# Substitutions in an antibody Fv against Leptospira HigA

The target was HigA from Leptospira, the antidote protein of a toxin–antitoxin addiction module.

Target sequence: MSKKYNPHPGNILRDYLDEIGVSQYKLAAETGIPRSNLSNLILGKRSVTPEIAMRLGKFFGQTPKFWLNLQATHDLFEVQNVHGREIDKIRKYSEAV

Starting antibody Fv: VH: QVQLQESGPGLVKPSETLSLTCTVSGFSIKKANWHWVRQAPGKGLEWLGVIDKKEEAYYNTPFTSRLTISVDTSKNQFSLKLSSVTAADTAVYYCARDELTSIQHWGQGTLVTVSS VL: EIVLTQSPDFQSVTPKEKVTITCRASQSVGSDLHWYQQKPDQSPKLLIKHATELLSGIPSRFSGSGSGTDFTLTINSLEAEDAATYYCQQSNMILLTFGQGTKLEIK

A model of the two together, with the target as the first chain:
Amino acid sequence: MSKKYNPHPGNILRDYLDEIGVSQYKLAAETGIPRSNLSNLILGKRSVTPEIAMRLGKFFGQTPKFWLNLQATHDLFEVQNVHGREIDKIRKYSEAV
Amino acid sequence: QVQLQESGPGLVKPSETLSLTCTVSGFSIKKANWHWVRQAPGKGLEWLGVIDKKEEAYYNTPFTSRLTISVDTSKNQFSLKLSSVTAADTAVYYCARDELTSIQHWGQGTLVTVSS
Amino acid sequence: EIVLTQSPDFQSVTPKEKVTITCRASQSVGSDLHWYQQKPDQSPKLLIKHATELLSGIPSRFSGSGSGTDFTLTINSLEAEDAATYYCQQSNMILLTFGQGTKLEIK
Repeated sequence: MSKKYNPHPGNILRDYLDEIGVSQYKLAAETGIPRSNLSNLILGKRSVTPEIAMRLGKFFGQTPKFWLNLQATHDLFEVQNVHGREIDKIRKYSEAV
Repeated sequence: QVQLQESGPGLVKPSETLSLTCTVSGFSIKKANWHWVRQAPGKGLEWLGVIDKKEEAYYNTPFTSRLTISVDTSKNQFSLKLSSVTAADTAVYYCARDELTSIQHWGQGTLVTVSS
Repeated sequence: EIVLTQSPDFQSVTPKEKVTITCRASQSVGSDLHWYQQKPDQSPKLLIKHATELLSGIPSRFSGSGSGTDFTLTINSLEAEDAATYYCQQSNMILLTFGQGTKLEIK
């Protein structure tokens, strides 16, 4: 079976920067996020933290929850893909009683 | 393989503008960010500024009023202009390519002397 | 501005001995700290990026450690060719800064 597509929030950020013509350098300068953190986020090597979400939200005119939700969605898909069969065996508390 | 070569006058008179060009070979100048760094004789390295892929420049604080960095994509070159020079601006000037927050590719450097 | 202070300014060392050079940042730079070697009349050469990552082609006797404000460059068995000036550089902020340099001489 094909692996389900699960884009990292960094992919979304990269595409958005390309669309509006903003460099990673400018984003770092305006948000105060270190360039290494932005580079690692875009490469999928770093998660969106609450501080990063707040800084990106301020710069782009979005709520911090926009970026946090992208991260949470990605992480939940990843757990389902790797551990889903084990997790699906967990019984709901009321059913155990 | 990427090569960078600084060029320009080796002697500049006080109060005039120091002008240098970096010629980039083996890599498209539009695809990276580019730095200027200098070193006064017997002294340490001093970062001057950078120009990004969108041709926006960022300068070290002491140079914000005197320094201009620009790109000529048709010649695959980027340039430095430093106005109102004094003897304190005598240095070896290096151009360099940004390597994801570190600097790995450097030119060989060119000495610029500010003297009458 | 992030100030990087290296120690020592100068060191005269015997070949095959272990050498350590320190770099202290005025505020945290995470792992955004890089080490350069510069020999007379040459361009700086990047040795270690991101505090600990040894570049390809650099001898394994070189290593880097630290994070935050305190960083160390180590040469485990000094060779004569290692006589040079060493600089640390931070990229945590857009405004890049270098340490003042450490000159290493062979006894």

All structures here were predicted, and every binding outcome was computed from them rather than measured. Residues are numbered sequentially along each chain, not by an antibody numbering scheme.

The starting design sat on a mostly helical patch of HigA. Heavy-chain N33, V50, D52 and Y58 gathered around target Y25, as did light-chain I94, which also reached target A28, A29 and R35. In CDR-H2, D52 hydrogen-bonded to target S23, K54 lay against target G21 and S23, and E56 formed a salt bridge with target K26. In CDR-H3, D98 formed a salt bridge with target R35, and T101 rested against the same arginine. Light-chain D32 hydrogen-bonded to target S36, and light-chain N92 met target P34.

1. The first mutant combined heavy-chain K53V in CDR-H2 with light-chain N92W in CDR-L3. The lysine had no lasting target contact, and the asparagine lay against target P34. Predicted affinity increased, and this mutant became the current lead. V53 grazed target S23, while W92 packed against P34. Aromatic rings often stack well on proline, a plausible reason for the gain, although this mutant could not separate the two substitutions.

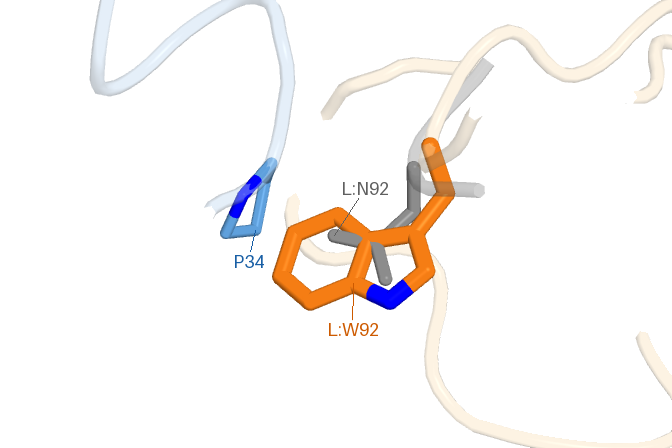
Light-chain N92W beside target P34, with the old side chain gray, the new one orange and the target blue. These views use one predicted model apiece and draw its polar contacts as dashes; a bond that most other predictions lack is treated as absent in the text.

2. Light-chain W92N returned the tryptophan on target P34 to asparagine, leaving heavy-chain V53 in place. Predicted affinity decreased. The asparagine only brushed target P34 and R35. This single change showed that the tryptophan contributed in its own right, probably by covering the proline with a broad, flat surface.

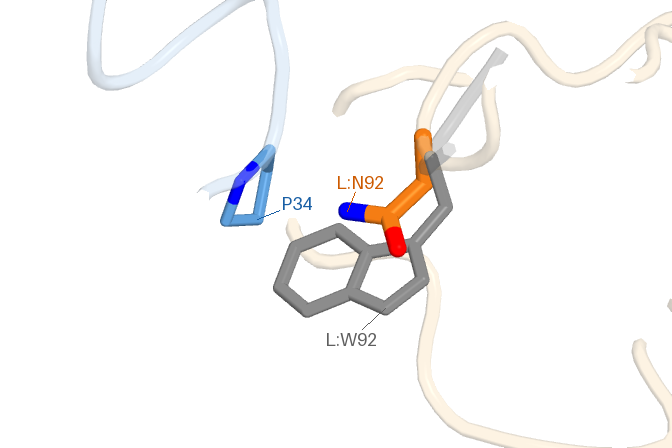
Light-chain W92N beside target P34.

3. Heavy-chain V50I was paired with light-chain L96I. The valine packed against target Y25, which the CDR-L3 leucine touched lightly. The pair lowered predicted affinity. I50 still met Y25, but I96 made no stable contact, and heavy-chain D52 stopped packing against target S23. The space around the tyrosine may be sensitive even to small changes of shape, though either substitution could have been responsible.

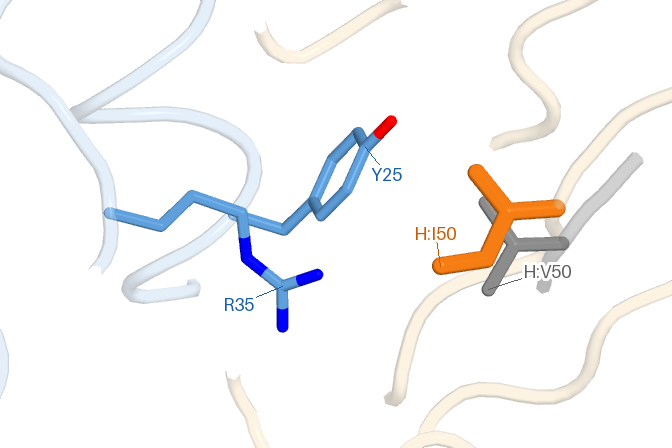
Heavy-chain V50I with target Y25 and R35.

4. Heavy-chain N33Q and D98R changed a CDR-H1 neighbor of target Y25 and the salt-bridge partner of target R35. Predicted affinity decreased sharply. The mutant could not be placed reliably on HigA, so its contacts were unknown. Setting one arginine opposite another would be expected to turn attraction into repulsion, but the longer glutamine may also have contributed.

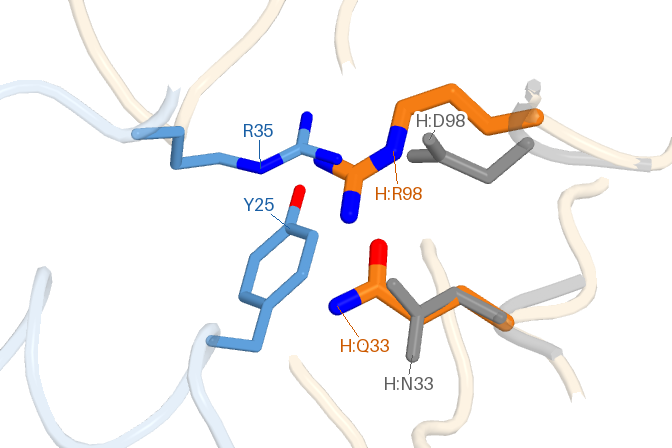
Heavy-chain N33Q and D98R, overlaid on the current lead's pose, with target Y25 and R35.

5. The next mutant carried heavy-chain D52Y and T101W. The aspartate hydrogen-bonded to target S23 and packed against S23 and Y25, while the threonine lay against target R35 and S36. A large decrease in predicted affinity followed, and no dependable binding mode emerged. Two bulky rings probably did not fit where short polar side chains had sat, though their separate effects were unresolved.

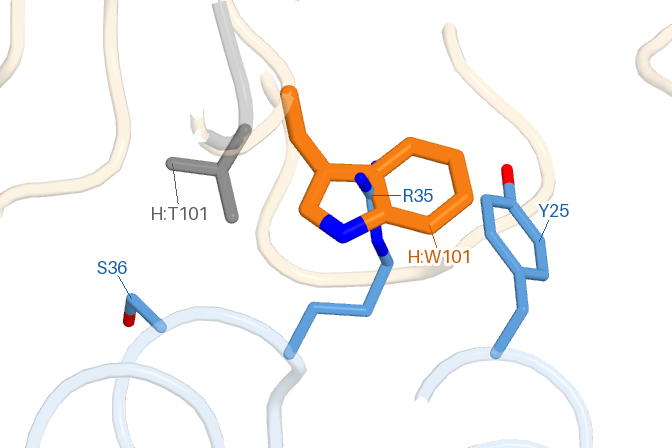
Heavy-chain T101W, overlaid on the current lead's pose, with target Y25, R35 and S36.

6. Heavy-chain N33Y, made alone, replaced the asparagine beside target Y25 with a tyrosine. Predicted affinity fell steeply, and the modelled complex was too uncertain to read. Several antibody residues already surrounded Y25, so there was probably too little room for another ring.

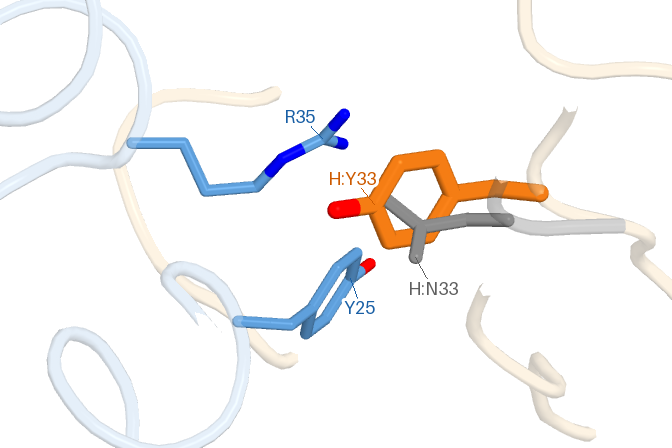
Heavy-chain N33Y with target Y25 and R35.

7. Heavy-chain Y58I exchanged the CDR-H2 tyrosine resting on target Y25 for a branched aliphatic residue. This greatly decreased predicted affinity and left the antibody's placement in doubt. Hydrophobicity alone was apparently not enough here: the position may need the reach and flat face of the ring, or its hydroxyl.

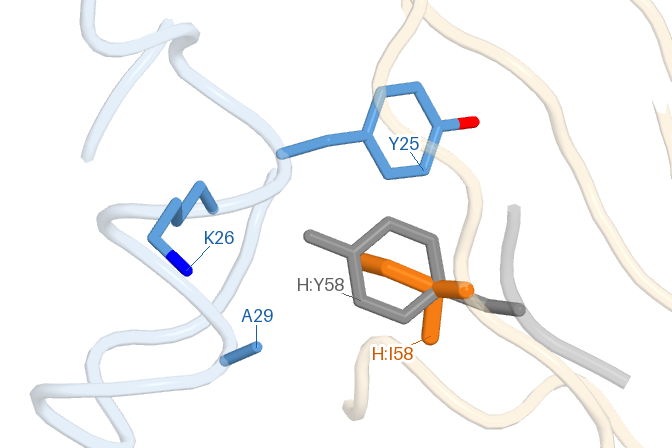
Heavy-chain Y58I with target Y25, K26 and A29.

8. Heavy-chain N33V and V50M altered two residues that both packed against target Y25. Predicted affinity went down. V33 stayed on Y25, but M50 left it and only grazed target R35. Heavy-chain Y58 gained packing and a hydrogen bond at target K26, and light-chain W92 made a backbone-to-backbone hydrogen bond with R35. Meanwhile, heavy-chain D52 and K54 lost their packing on target S23 and G21, respectively, and the current lead's hydrogen bond from the light-chain I94 backbone to Y25 disappeared. The pair seemed to shift the interface, with the new contacts failing to repay the lost ones.

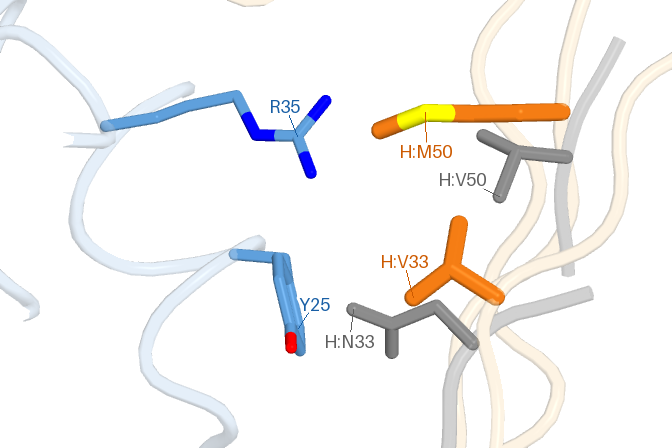
Heavy-chain N33V and V50M with target Y25 and R35.

9. Heavy-chain D52N and Y58N put asparagine at two CDR-H2 positions. Both original residues touched target Y25, and the aspartate also hydrogen-bonded to target S23. Predicted affinity dropped far below that of the current lead, with no trustworthy pose to inspect. Losing the ring at position 58 could explain this, as mutant 7 suggested, so the cost of neutralizing D52 remained unknown.

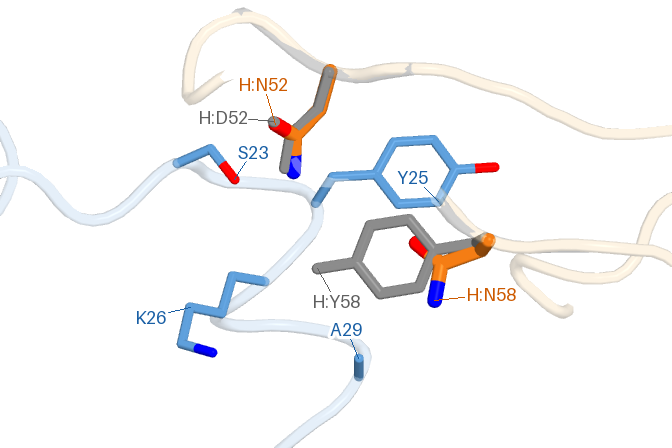
Heavy-chain D52N and Y58N, overlaid on the current lead's pose, with target S23, Y25, K26 and A29.

10. Heavy-chain K54T shortened the side chain that lay along target loop residues G21 and S23. The result was a decrease in predicted affinity. Threonine kept the packing on S23 but not on G21, and the backbone hydrogen bond from light-chain I94 to target Y25 was lost. Lysine's length probably helped it span this loop.

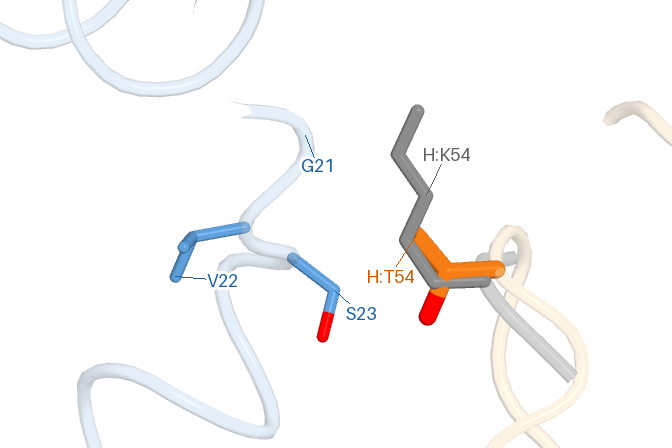
Heavy-chain K54T with target G21, V22 and S23.

11. Heavy-chain D52S changed only the aspartate that hydrogen-bonded to target S23 and packed against S23 and Y25. Predicted affinity decreased. Serine retained just the Y25 contact, and heavy-chain E56 took over hydrogen bonding to S23. Heavy-chain K54 lost its packing on target G21, and light-chain I94 its backbone bond to Y25. The aspartate may therefore help align its neighbors, a role that a replacement hydrogen bond did not fill.

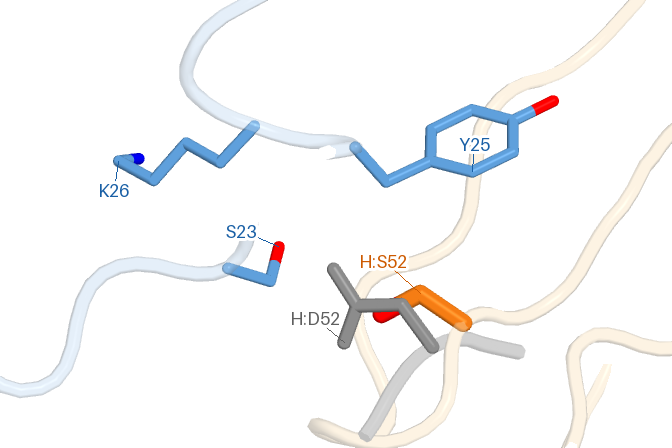
Heavy-chain D52S with target S23, Y25 and K26.

12. Heavy-chain V53K came together with light-chain M93T. The valine lightly touched target S23, and the CDR-L3 methionine lightly touched target R35. Predicted affinity declined. Neither new residue held a contact with HigA, and heavy-chain D52 no longer packed against S23. These peripheral residues may support the loops that carry the main contacts, but the loss could not be assigned to either one.

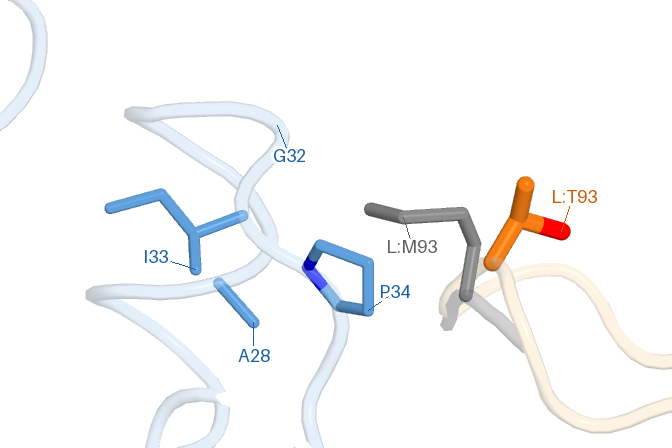
Light-chain M93T with target A28, G32, I33 and P34.

13. Heavy-chain K54S put a small polar residue in place of the lysine on target G21 and S23. This mutant had lower predicted affinity than the current lead. Serine merely skimmed target G21, V22 and S23. Together with the threonine mutant, it suggested that the loop favors a long side chain, although both substitutions also removed a positive charge.

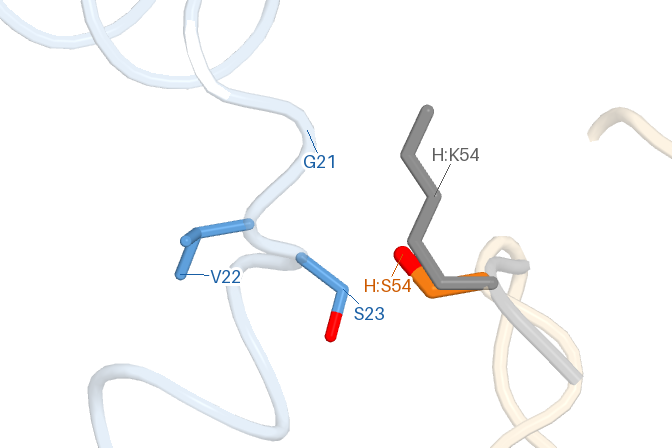
Heavy-chain K54S with target G21, V22 and S23.

14. Light-chain W92Y swapped the tryptophan on target P34 for another aromatic residue. Predicted affinity was essentially unchanged, and the current lead kept W92. Tyrosine also packed against P34, while heavy-chain D52 lost its packing on target S23 at no evident cost. A single ring appeared sufficient to cover the proline.

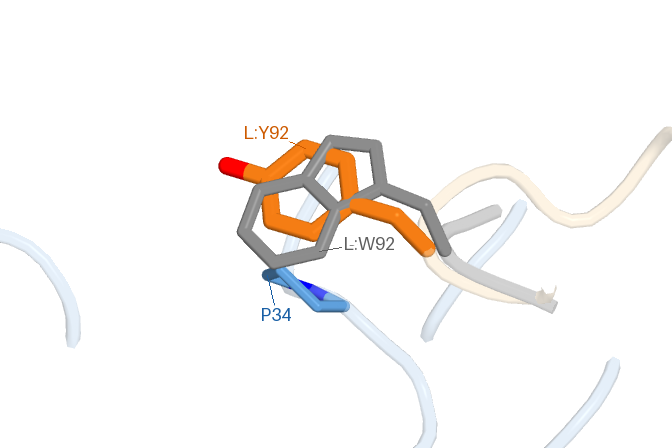
Light-chain W92Y beside target P34.

15. Heavy-chain S102T added a methyl group to a CDR-H3 residue with no persistent target contact. Predicted affinity increased, making this mutant the current lead. Threonine made no stable contact either, and light-chain I94 stopped packing against target R35. The contacts did not explain the gain; the branched side chain may have steadied the loop.

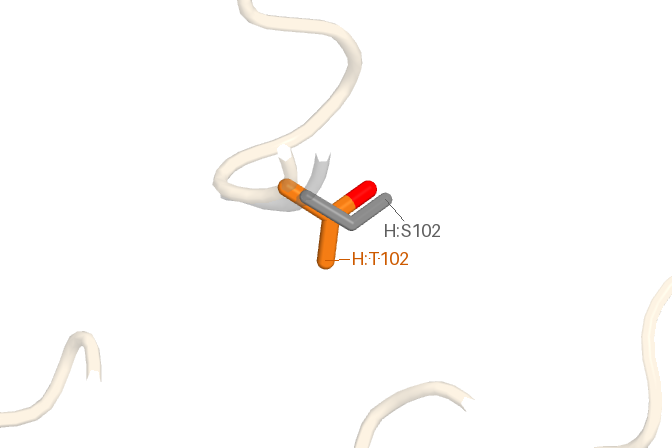
Heavy-chain S102T, with no target residue near enough to be drawn.

16. Light-chain W92H replaced the tryptophan against target P34 with a smaller, more polar ring. Predicted affinity held about level, and the substitution was not carried forward. Histidine kept the P34 contact, supporting the idea that a flat aromatic face mattered more here than size.

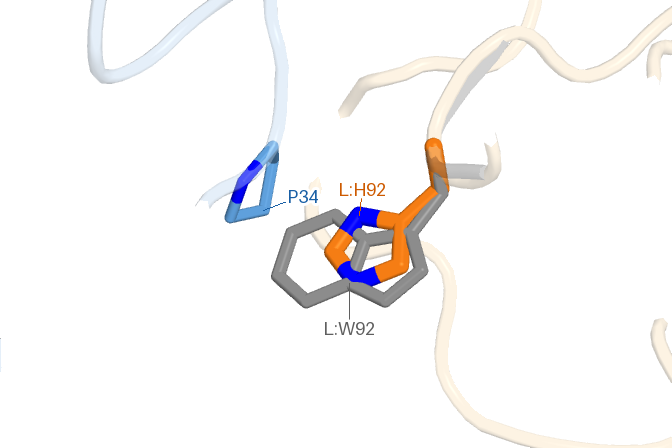
Light-chain W92H beside target P34.

17. Light-chain W92V put a short, branched side chain in place of the same tryptophan on target P34. There was a large decrease in predicted affinity. Valine still packed against P34 and added a backbone-to-backbone hydrogen bond with target R35. Light-chain M93 gained contacts with target A28, G32 and I33, while light-chain I94 lost A28. CDR-L3 had apparently settled into a less favorable arrangement without the ring, despite the added contacts.

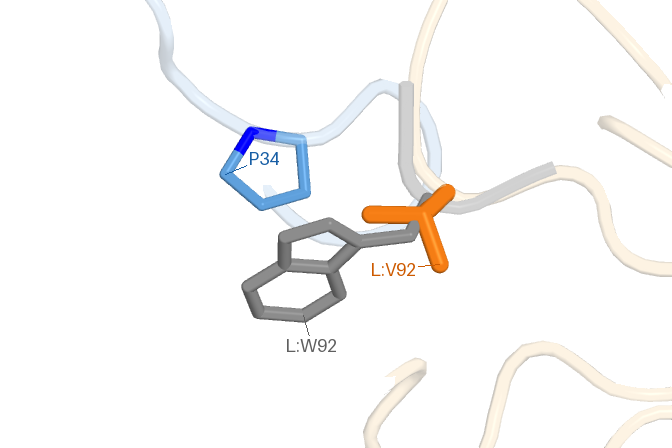
Light-chain W92V beside target P34.

18. Heavy-chain L100D introduced a negative charge into CDR-H3, where the leucine had no stable target contact. Predicted affinity rose, and this mutant became the current lead. The aspartate had no lasting contact of its own, but the backbone of neighboring T101 gained a hydrogen bond to target R35, while heavy-chain N33 stopped packing against target Y25. The substitution may have adjusted the loop toward R35, or complemented that arginine's charge from a distance.

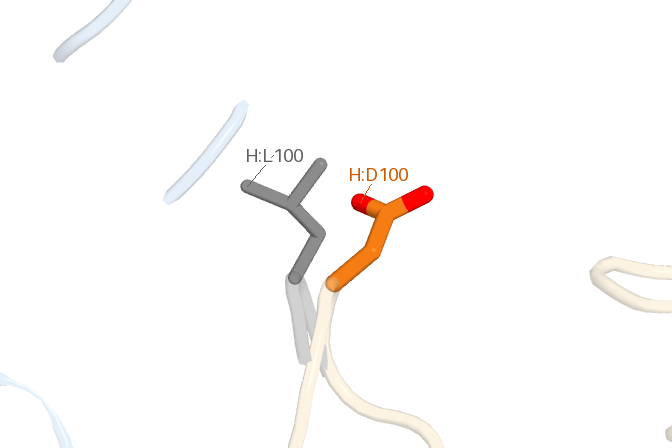
Heavy-chain L100D, with no target residue near enough to be drawn.

The best design overall was mutant 18, carrying heavy-chain K53V, L100D and S102T and light-chain N92W. Its predicted affinity was far higher than that of the starting design, and its interface was modelled with moderate confidence.

Final antibody Fv: VH: QVQLQESGPGLVKPSETLSLTCTVSGFSIKKANWHWVRQAPGKGLEWLGVIDVKEEAYYNTPFTSRLTISVDTSKNQFSLKLSSVTAADTAVYYCARDEDTTIQHWGQGTLVTVSS VL: EIVLTQSPDFQSVTPKEKVTITCRASQSVGSDLHWYQQKPDQSPKLLIKHATELLSGIPSRFSGSGSGTDFTLTINSLEAEDAATYYCQQSWMILLTFGQGTKLEIK

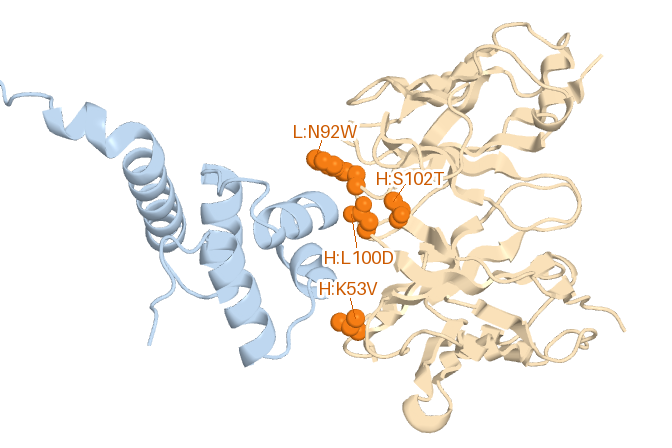
The whole final complex, with HigA pale blue, the antibody pale orange and the side chains that differ from the start as orange spheres.

Against this target, the predictions favored a close fit around Y25, supplied by an aromatic heavy-chain Y58 and the aliphatic heavy-chain V50 and light-chain I94. At the target's G21–S23 loop, they favored a hydrogen-bonding aspartate at heavy-chain 52 and a long lysine at 54. Every lead kept acidic partners for target K26, R35 and S36: heavy-chain E56, heavy-chain D98 and light-chain D32, respectively, though none was varied alone. Target P34 was best matched by a ring at light-chain 92, with tryptophan, tyrosine and histidine about equal. Away from direct contact, CDR-H3 fared better with aspartate at 100 and threonine at 102.

The predictions argued against a bulky ring at heavy-chain 33, shorter side chains at heavy-chain 52 and 54, and loss of the ring at heavy-chain 58 or light-chain 92. On the weaker evidence of paired substitutions, they also disfavored enlarging heavy-chain V50, reversing the charge of heavy-chain D98, and placing large aromatics at heavy-chain 52 and 101.